# Fitting a minibinder to a TNT domain

The starting design is an 83-residue helical minibinder that lays its second and third helices and its C-terminal tail against a TNT domain-containing protein from Schaalia hyovaginalis.

Target: MSDLLKTHEATRSKGEQMSHSTPNVGLIRWPGDDHDHLMGMLRRTIEEFSSLSDYVARYGPHVDRIGEPTGKYFCHLPANGNPCSFESRSLDPFSLHSSYYQYTIDSLPESVHIRTGITAPWHGFEGGARGVQFIWGNIPLTAIECIELGILAGKVRA

Starting design: MLEGLRRLKELVASPGVTREEFIEAVREFFREIVEDVRRLLEQSSSAEGREAIREILKELKREFREIVREFRRKDPDFEFYLQ

The two are predicted to dock like this:
Amino acid sequence: MSDLLKTHEATRSKGEQMSHSTPNVGLIRWPGDDHDHLMGMLRRTIEEFSSLSDYVARYGPHVDRIGEPTGKYFCHLPANGNPCSFESRSLDPFSLHSSYYQYTIDSLPESVHIRTGITAPWHGFEGGARGVQFIWGNIPLTAIECIELGILAGKVRA
Amino acid sequence: MLEGLRRLKELVASPGVTREEFIEAVREFFREIVEDVRRLLEQSSSAEGREAIREILKELKREFREIVREFRRKDPDFEFYLQ
Repeated sequence: MSDLLKTHEATRSKGEQMSHSTPNVGLIRWPGDDHDHLMGMLRRTIEEFSSLSDYVARYGPHVDRIGEPTGKYFCHLPANGNPCSFESRSLDPFSLHSSYYQYTIDSLPESVHIRTGITAPWHGFEGGARGVQFIWGNIPLTAIECIELGILAGKVRA
Repeated sequence: MLEGLRRLKELVASPGVTREEFIEAVREFFREIVEDVRRLLEQSSSAEGREAIREILKELKREFREIVREFRRKDPDFEFYLQ
């Protein structure tokens, strides 16, 4: 639940409201915007999946990530293979040179679910990608953990 | 991006800096980082060049955090987070 802020940070301009009491989800309030209204709208995009087949039927099995595998936030990778822009991912620009990874979701253990939602604008960047997290109980998993648990398979791509 | 960082340092040192002024300067700085890094990556394909860029960004992030902390001393209710 409070994971909406985390998901929003996977997701967003890094909001507080998106569930979101997590330290990895941060926002600067937009001058002239109704920040709480925007965050409410983005929270309504959040979907939770306990069934991998249901998720794959809707979105396909591919996700990607800009950043080291110690991170917890992914984006949906469409079937056409075109990654969403950096500006859409709600990332800090200090991450721009980070390694880029693509993953396939191979399995989803009973205690793990997929959370997805639309990323918020972030520090002047537009957001709008579909963020993805893998949640074990109430704990988001890192890419390394997902690989170790057999959830993700993938290759480093420069 | 060094110029953008300098501008932020000077802005935060100014009496009477507003949230709106700071946020706009941050957005401009962030845009400059993206533009500069993309330019540098076009100029360098070597592992050494990429590592140098990574180290520059690490240092910029550290200094930027200090700038945000300084602004928060003037405006303790201002909320700002990095990943």

Binder F29, F30, I33, L57, L60, K61 and F64 surround target F94. Helix 2 also reaches target E87, L96, H123 and F125, both helices meet target H97, and the tail touches target D92. Every structure and binding effect here is a computer prediction, not a measurement.

Each variant is built on and compared with the running best, initially the starting design. Swaps always name binder residues.

## The paired helices and their flanks

Q: R31 grazes target F125, and R50 lies against target H97 with a backbone hydrogen bond. What do R31A and R50K do?

A: Predicted affinity is lower, and the model cannot place the binder reliably. The contacts offer little explanation, since lysine keeps both the charge and the backbone.

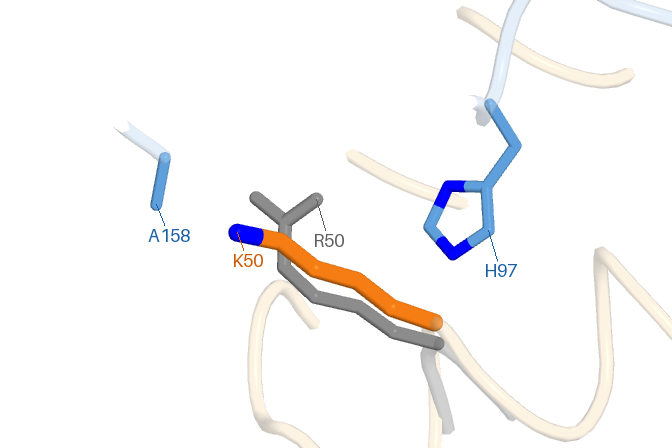
R50K near target H97 and A158, with the old side chain gray, the new one orange and target residues blue. Each close-up shows one of several predicted models, with close polar atoms joined by dashes; the text goes by what most predictions agree on, which may be fewer bonds.

Q: V26 has no stable contact, while F29 rests on target F94. What about V26I with F29S?

A: The predicted effect is strongly negative, with no dependable pose. Serine probably leaves F94 less covered, though the swaps are not separated.

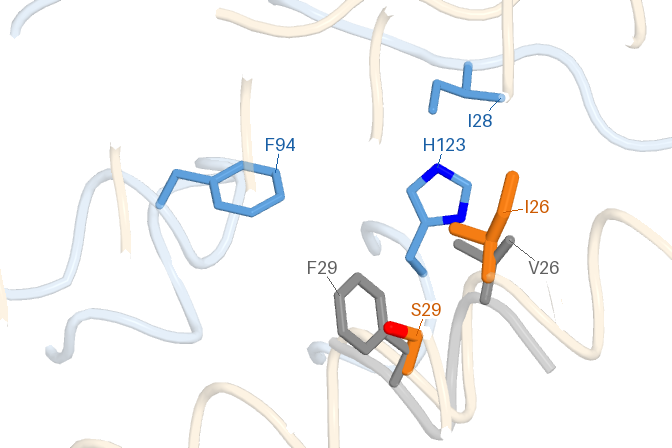
F29S and V26I with target I28, F94 and H123.

Q: R27 touches target H123 and G124, and F80 touches target I28 and H123. How do R27S and F80I fare?

A: The pair is predicted to improve binding and becomes the running best. Both residues still meet H123, and I80 adds target W122. The binder resettles, with Y81 against target Y73 and Q83 hydrogen bonding to target R65 and the I66 backbone. Smaller side chains may let the tail seat better.

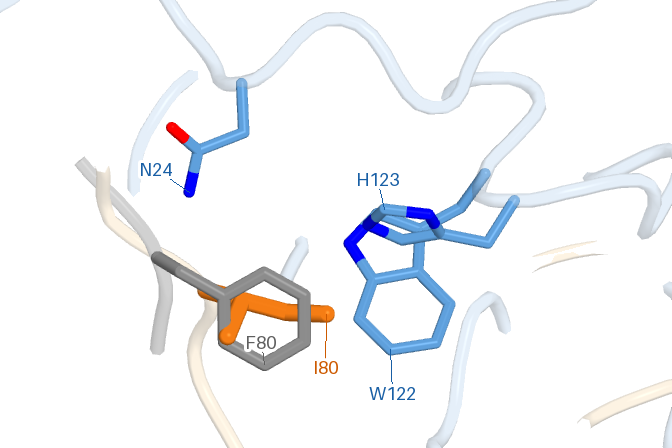
F80I with target N24, W122 and H123.

Q: V26 now touches target H123, and F30 contacts target P93, F94, W122, H123 and F125. What follows from V26Q and F30E?

A: Predicted affinity is much lower, and the placement is uncertain. Burying a carboxylate among these rings is probably costly, although Q26 may contribute.

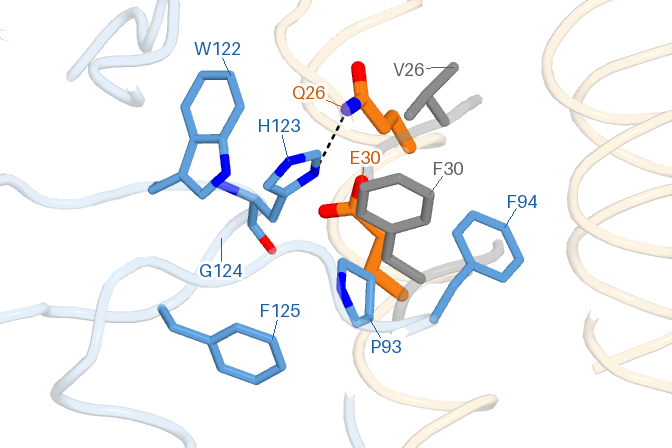
F30E and V26Q with target P93, F94, W122, H123 and F125.

Q: R38 forms a salt bridge with target E87, L41 touches target H97, and E79 has no regular partner. What do R38Y, L41I and E79D bring?

A: This variant is expected to be a much weaker binder. Y38 hydrogen bonds to E87 and touches target L96, while I41 keeps H97. However, Q83 loses its bonds to target I66 and S95, so a displaced tail may matter alongside the lost charge pair.

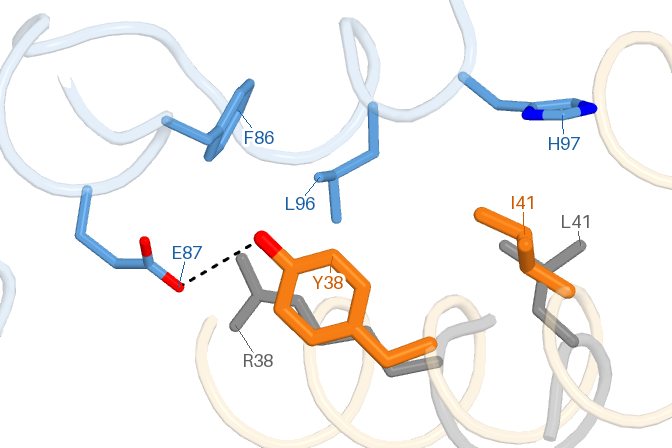
R38Y and L41I with target F86, E87, L96 and H97.

## The hydrophobic core and the tail

Q: I33 lies on target P93 and F94, L82 on target D92 and F94, and D77 has no lasting contact. What happens with I33M, D77H and L82W?

A: They are predicted to impair binding severely. M33 keeps its partners, but W82 trades F94 for target W122, and Q83 loses its bonds to target R65 and I66. The bulky indole may push the tail out of position.

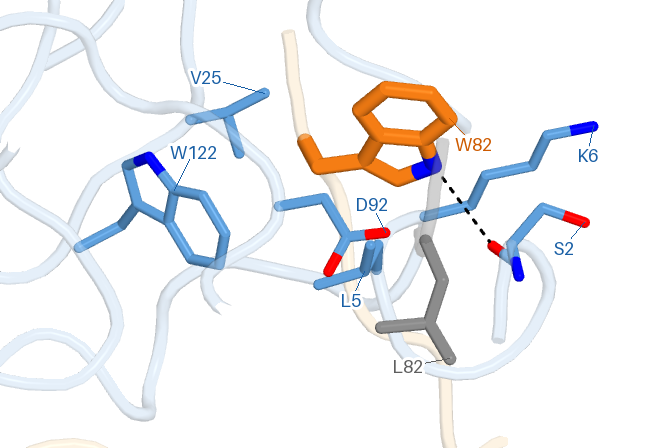
L82W with target D92, W122 and nearby residues.

Q: K61 leans on target F94, and F78 makes no consistent contact. How do K61F and F78Q compare?

A: The predicted effect is sharply negative, and no trustworthy pose emerges. A rigid ring may fit poorly beside target D92, or Q78 may unsettle the binder's fold.

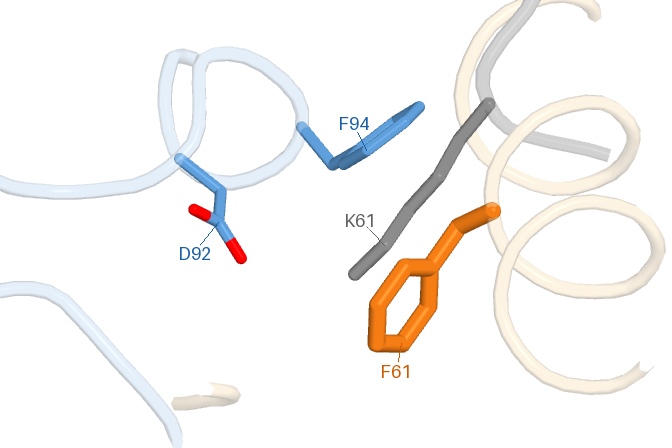
K61F with target D92 and F94.

Q: F30 sits in its cluster of target rings, and L60 touches target F94. What of F30M with L60I?

A: These swaps are expected to reduce affinity greatly. I60 keeps F94, but M30 loses target W122 and F125, and binder F29 slips off F94. Methionine probably fills the space less well than a flat ring.

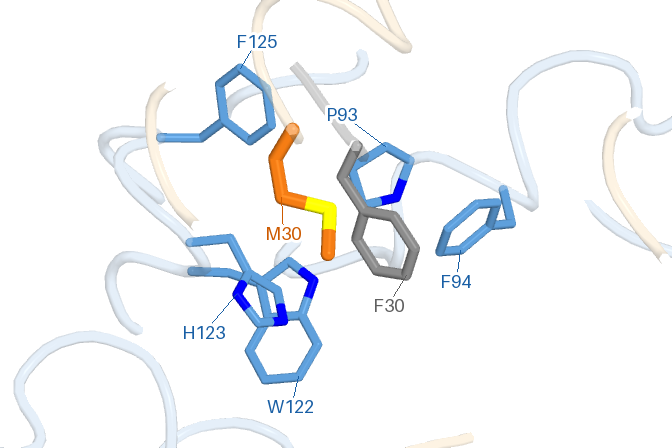
F30M with target P93, F94, W122, H123 and F125.

Q: Besides F30's ring contacts, Y81 touches target Y73, and L82 touches target D92 and F94. What do F30Y, Y81N and L82R do?

A: Predicted affinity is far lower, without a reliable pose. Each swap adds polarity at a packing position, a plausible cost that cannot be assigned to any one of them.

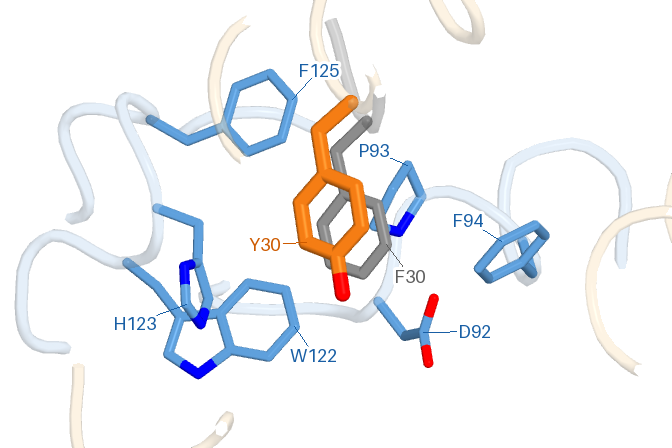
F30Y with target D92, P93, F94, W122, H123 and F125.

Q: D77 and E79 lack stable partners. Q83 hydrogen bonds to target R65, I66, D92 and S95 and touches L91. What results from D77S, E79R and Q83N?

A: Predicted affinity is higher, making this the running best. N83 keeps those bonds and adds one from its backbone to R65, although binder R38 loses its salt bridge. The shorter amide may draw the tail closer. S77 and R79 find no partners, but their change in charge could also help.

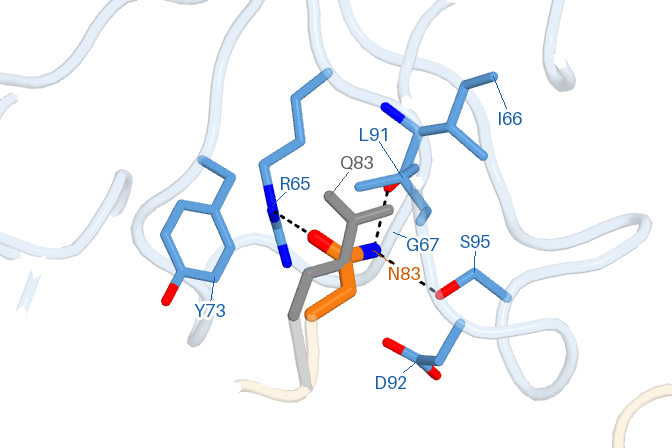
Q83N with target R65, I66, L91, D92 and S95.

Q: F30 now contacts target D92, P93, F94, W122 and H123, and F64 touches target F94. How do F30Y and F64V fare?

A: The predicted effect is heavily negative. Y30 loses H123, and although V64 still reaches F94, binder F29 no longer does. An added hydroxyl and a smaller neighbour may together loosen the core.

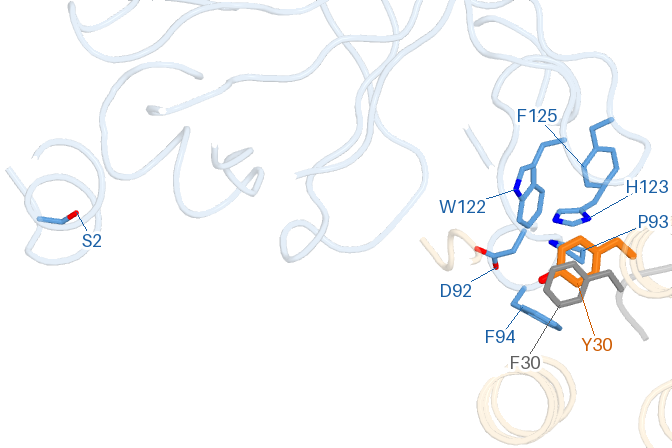
F30Y with target D92, P93, F94, W122 and H123.

Q: V26 currently has no firm contact, and K61 rests against target F94. What do V26I and K61E change?

A: The variant is expected to be a weaker binder. I26 gains target H123 and E61 keeps F94, but the new carboxylate sits close to target D92. Repulsion is a likely cause.

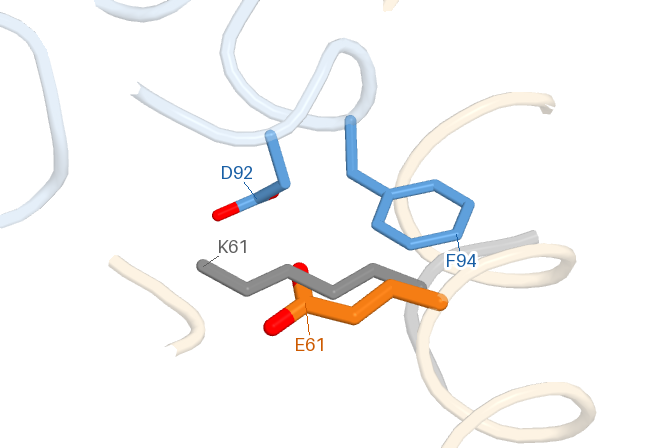
K61E with target D92 and F94.

## The rim of the interface

Q: I23 only brushes target H123, and F78 has no regular partner. What about I23V with F78Y?

A: The pair is expected to enhance affinity and becomes the running best. Neither residue gains a contact, but binder V26 and S27 settle onto H123, and R38 regains target E87. The benefit seems indirect.

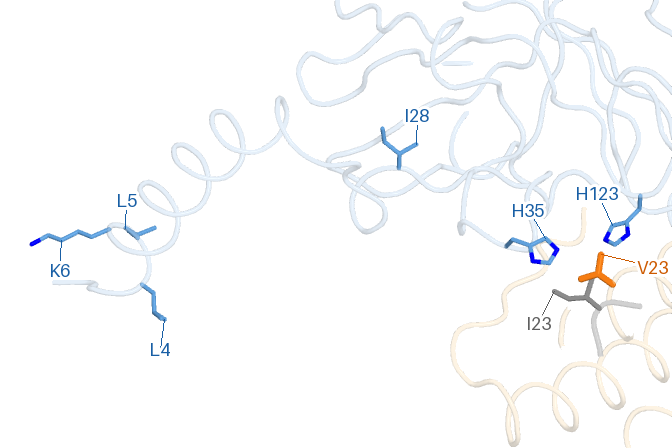
I23V with target I28, H35, H123 and nearby residues.

Q: V23 skims target H123, and V34 lies on target F125. What do V23Y and V34A do?

A: Predicted affinity is essentially unchanged, so the running best stays. Y23 touches target P31, G32 and H123 and hydrogen bonds to the H123 backbone, while A34 loses F125. Gain and loss may cancel.

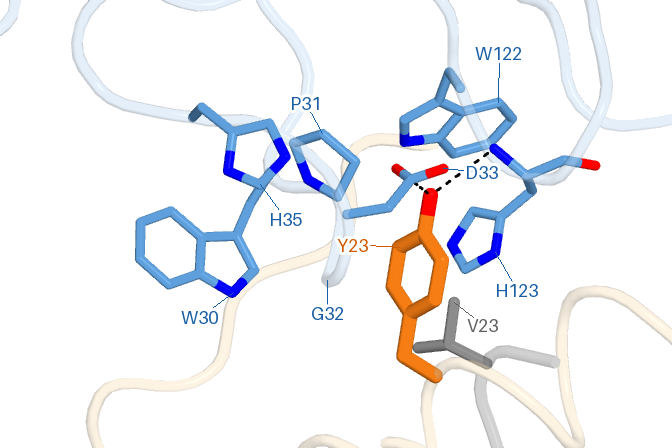
V23Y with target P31, G32, H123 and nearby residues.

Q: F30 contacts the target rings and D92, and R38 pairs with target E87. What follows from F30Y and R38Q?

A: They are predicted to impair binding. Y30 loses target F125, Q38 has no stable partner, and binder V26 and S27 leave target H123. Either the hydroxyl or the missing charge could be responsible.

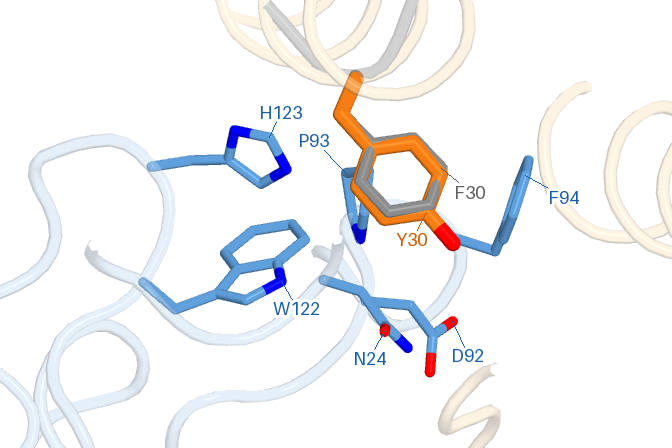
F30Y with target D92, P93, F94, W122 and H123.

Q: R50 now lacks a lasting contact, and Y81 lightly touches target H37, L38, Y73 and W122. How do R50K and Y81E compare?

A: The predicted effect is about neutral, and neither swap is kept. K50 grazes target H97, while E81 forms a salt bridge with target K72 and a hydrogen bond to Y73. Binder N83 loses its backbone bond to target R65, perhaps offsetting these gains.

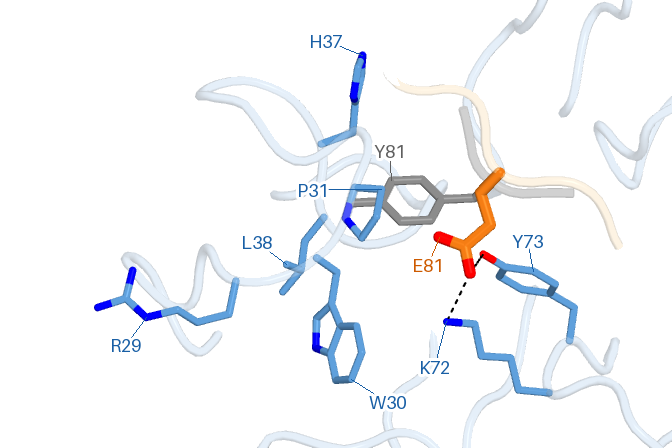
Y81E with target H37, L38, K72 and Y73.

Q: F71 in helix 3 has no consistent target contact, and Y81 makes the same light contacts. What do F71Y and Y81E do?

A: Predicted affinity stays about level, and the running best stands. Y71 finds no partner, while E81 again pairs with target K72 and touches Y73. A salt bridge at this edge may only repay the cost of shedding water.

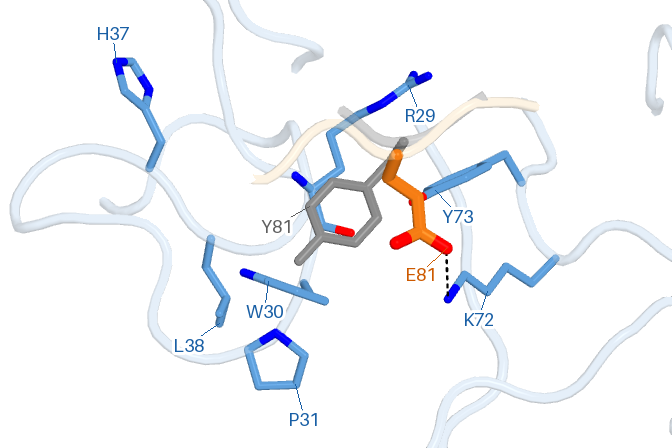
Y81E beside target K72 and Y73, with H37 and L38 nearby.

## The whole interface

The overall best carries I23V, R27S, D77S, F78Y, E79R, F80I and Q83N. It has a confidently modelled interface and is expected to be a much stronger binder than the start.

Final design: MLEGLRRLKELVASPGVTREEFVEAVSEFFREIVEDVRRLLEQSSSAEGREAIREILKELKREFREIVREFRRKDPSYRIYLN

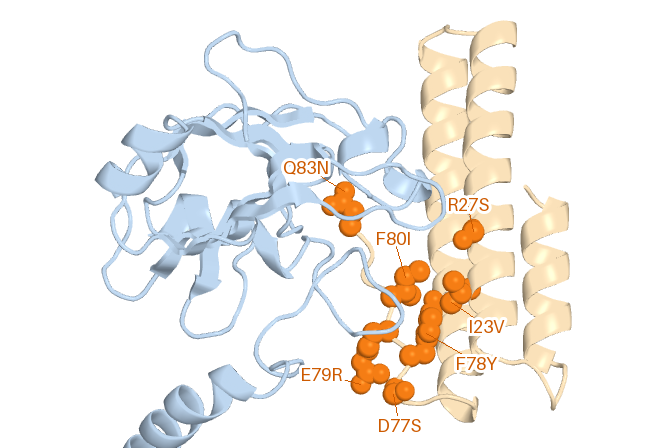
The final complex, with the target pale blue, the binder pale orange and changed side chains as orange spheres.

Because the swaps came in groups, preferences at single positions are inferences. The predictions favor a hydrophobic cradle for target F94, built from binder F29, F30, I33, L57, L60 and F64. Position 30 appears to need phenylalanine, as every variant with glutamate, methionine or tyrosine there has lower predicted affinity.

Around this core, they favor compact V26 and S27 against target H123, aliphatic V37 and L41 at target L96 and H97, and R38 facing target E87. In the tail, they favor aliphatic I80 and L82, with the short amide of N83 bonding to target R65, I66 and S95. Positions 23 and 81 appear more tolerant.

The predictions argue against shrinking the core aromatics or making them polar, adding bulk at 82, and replacing K61 with a ring or an acid beside target D92.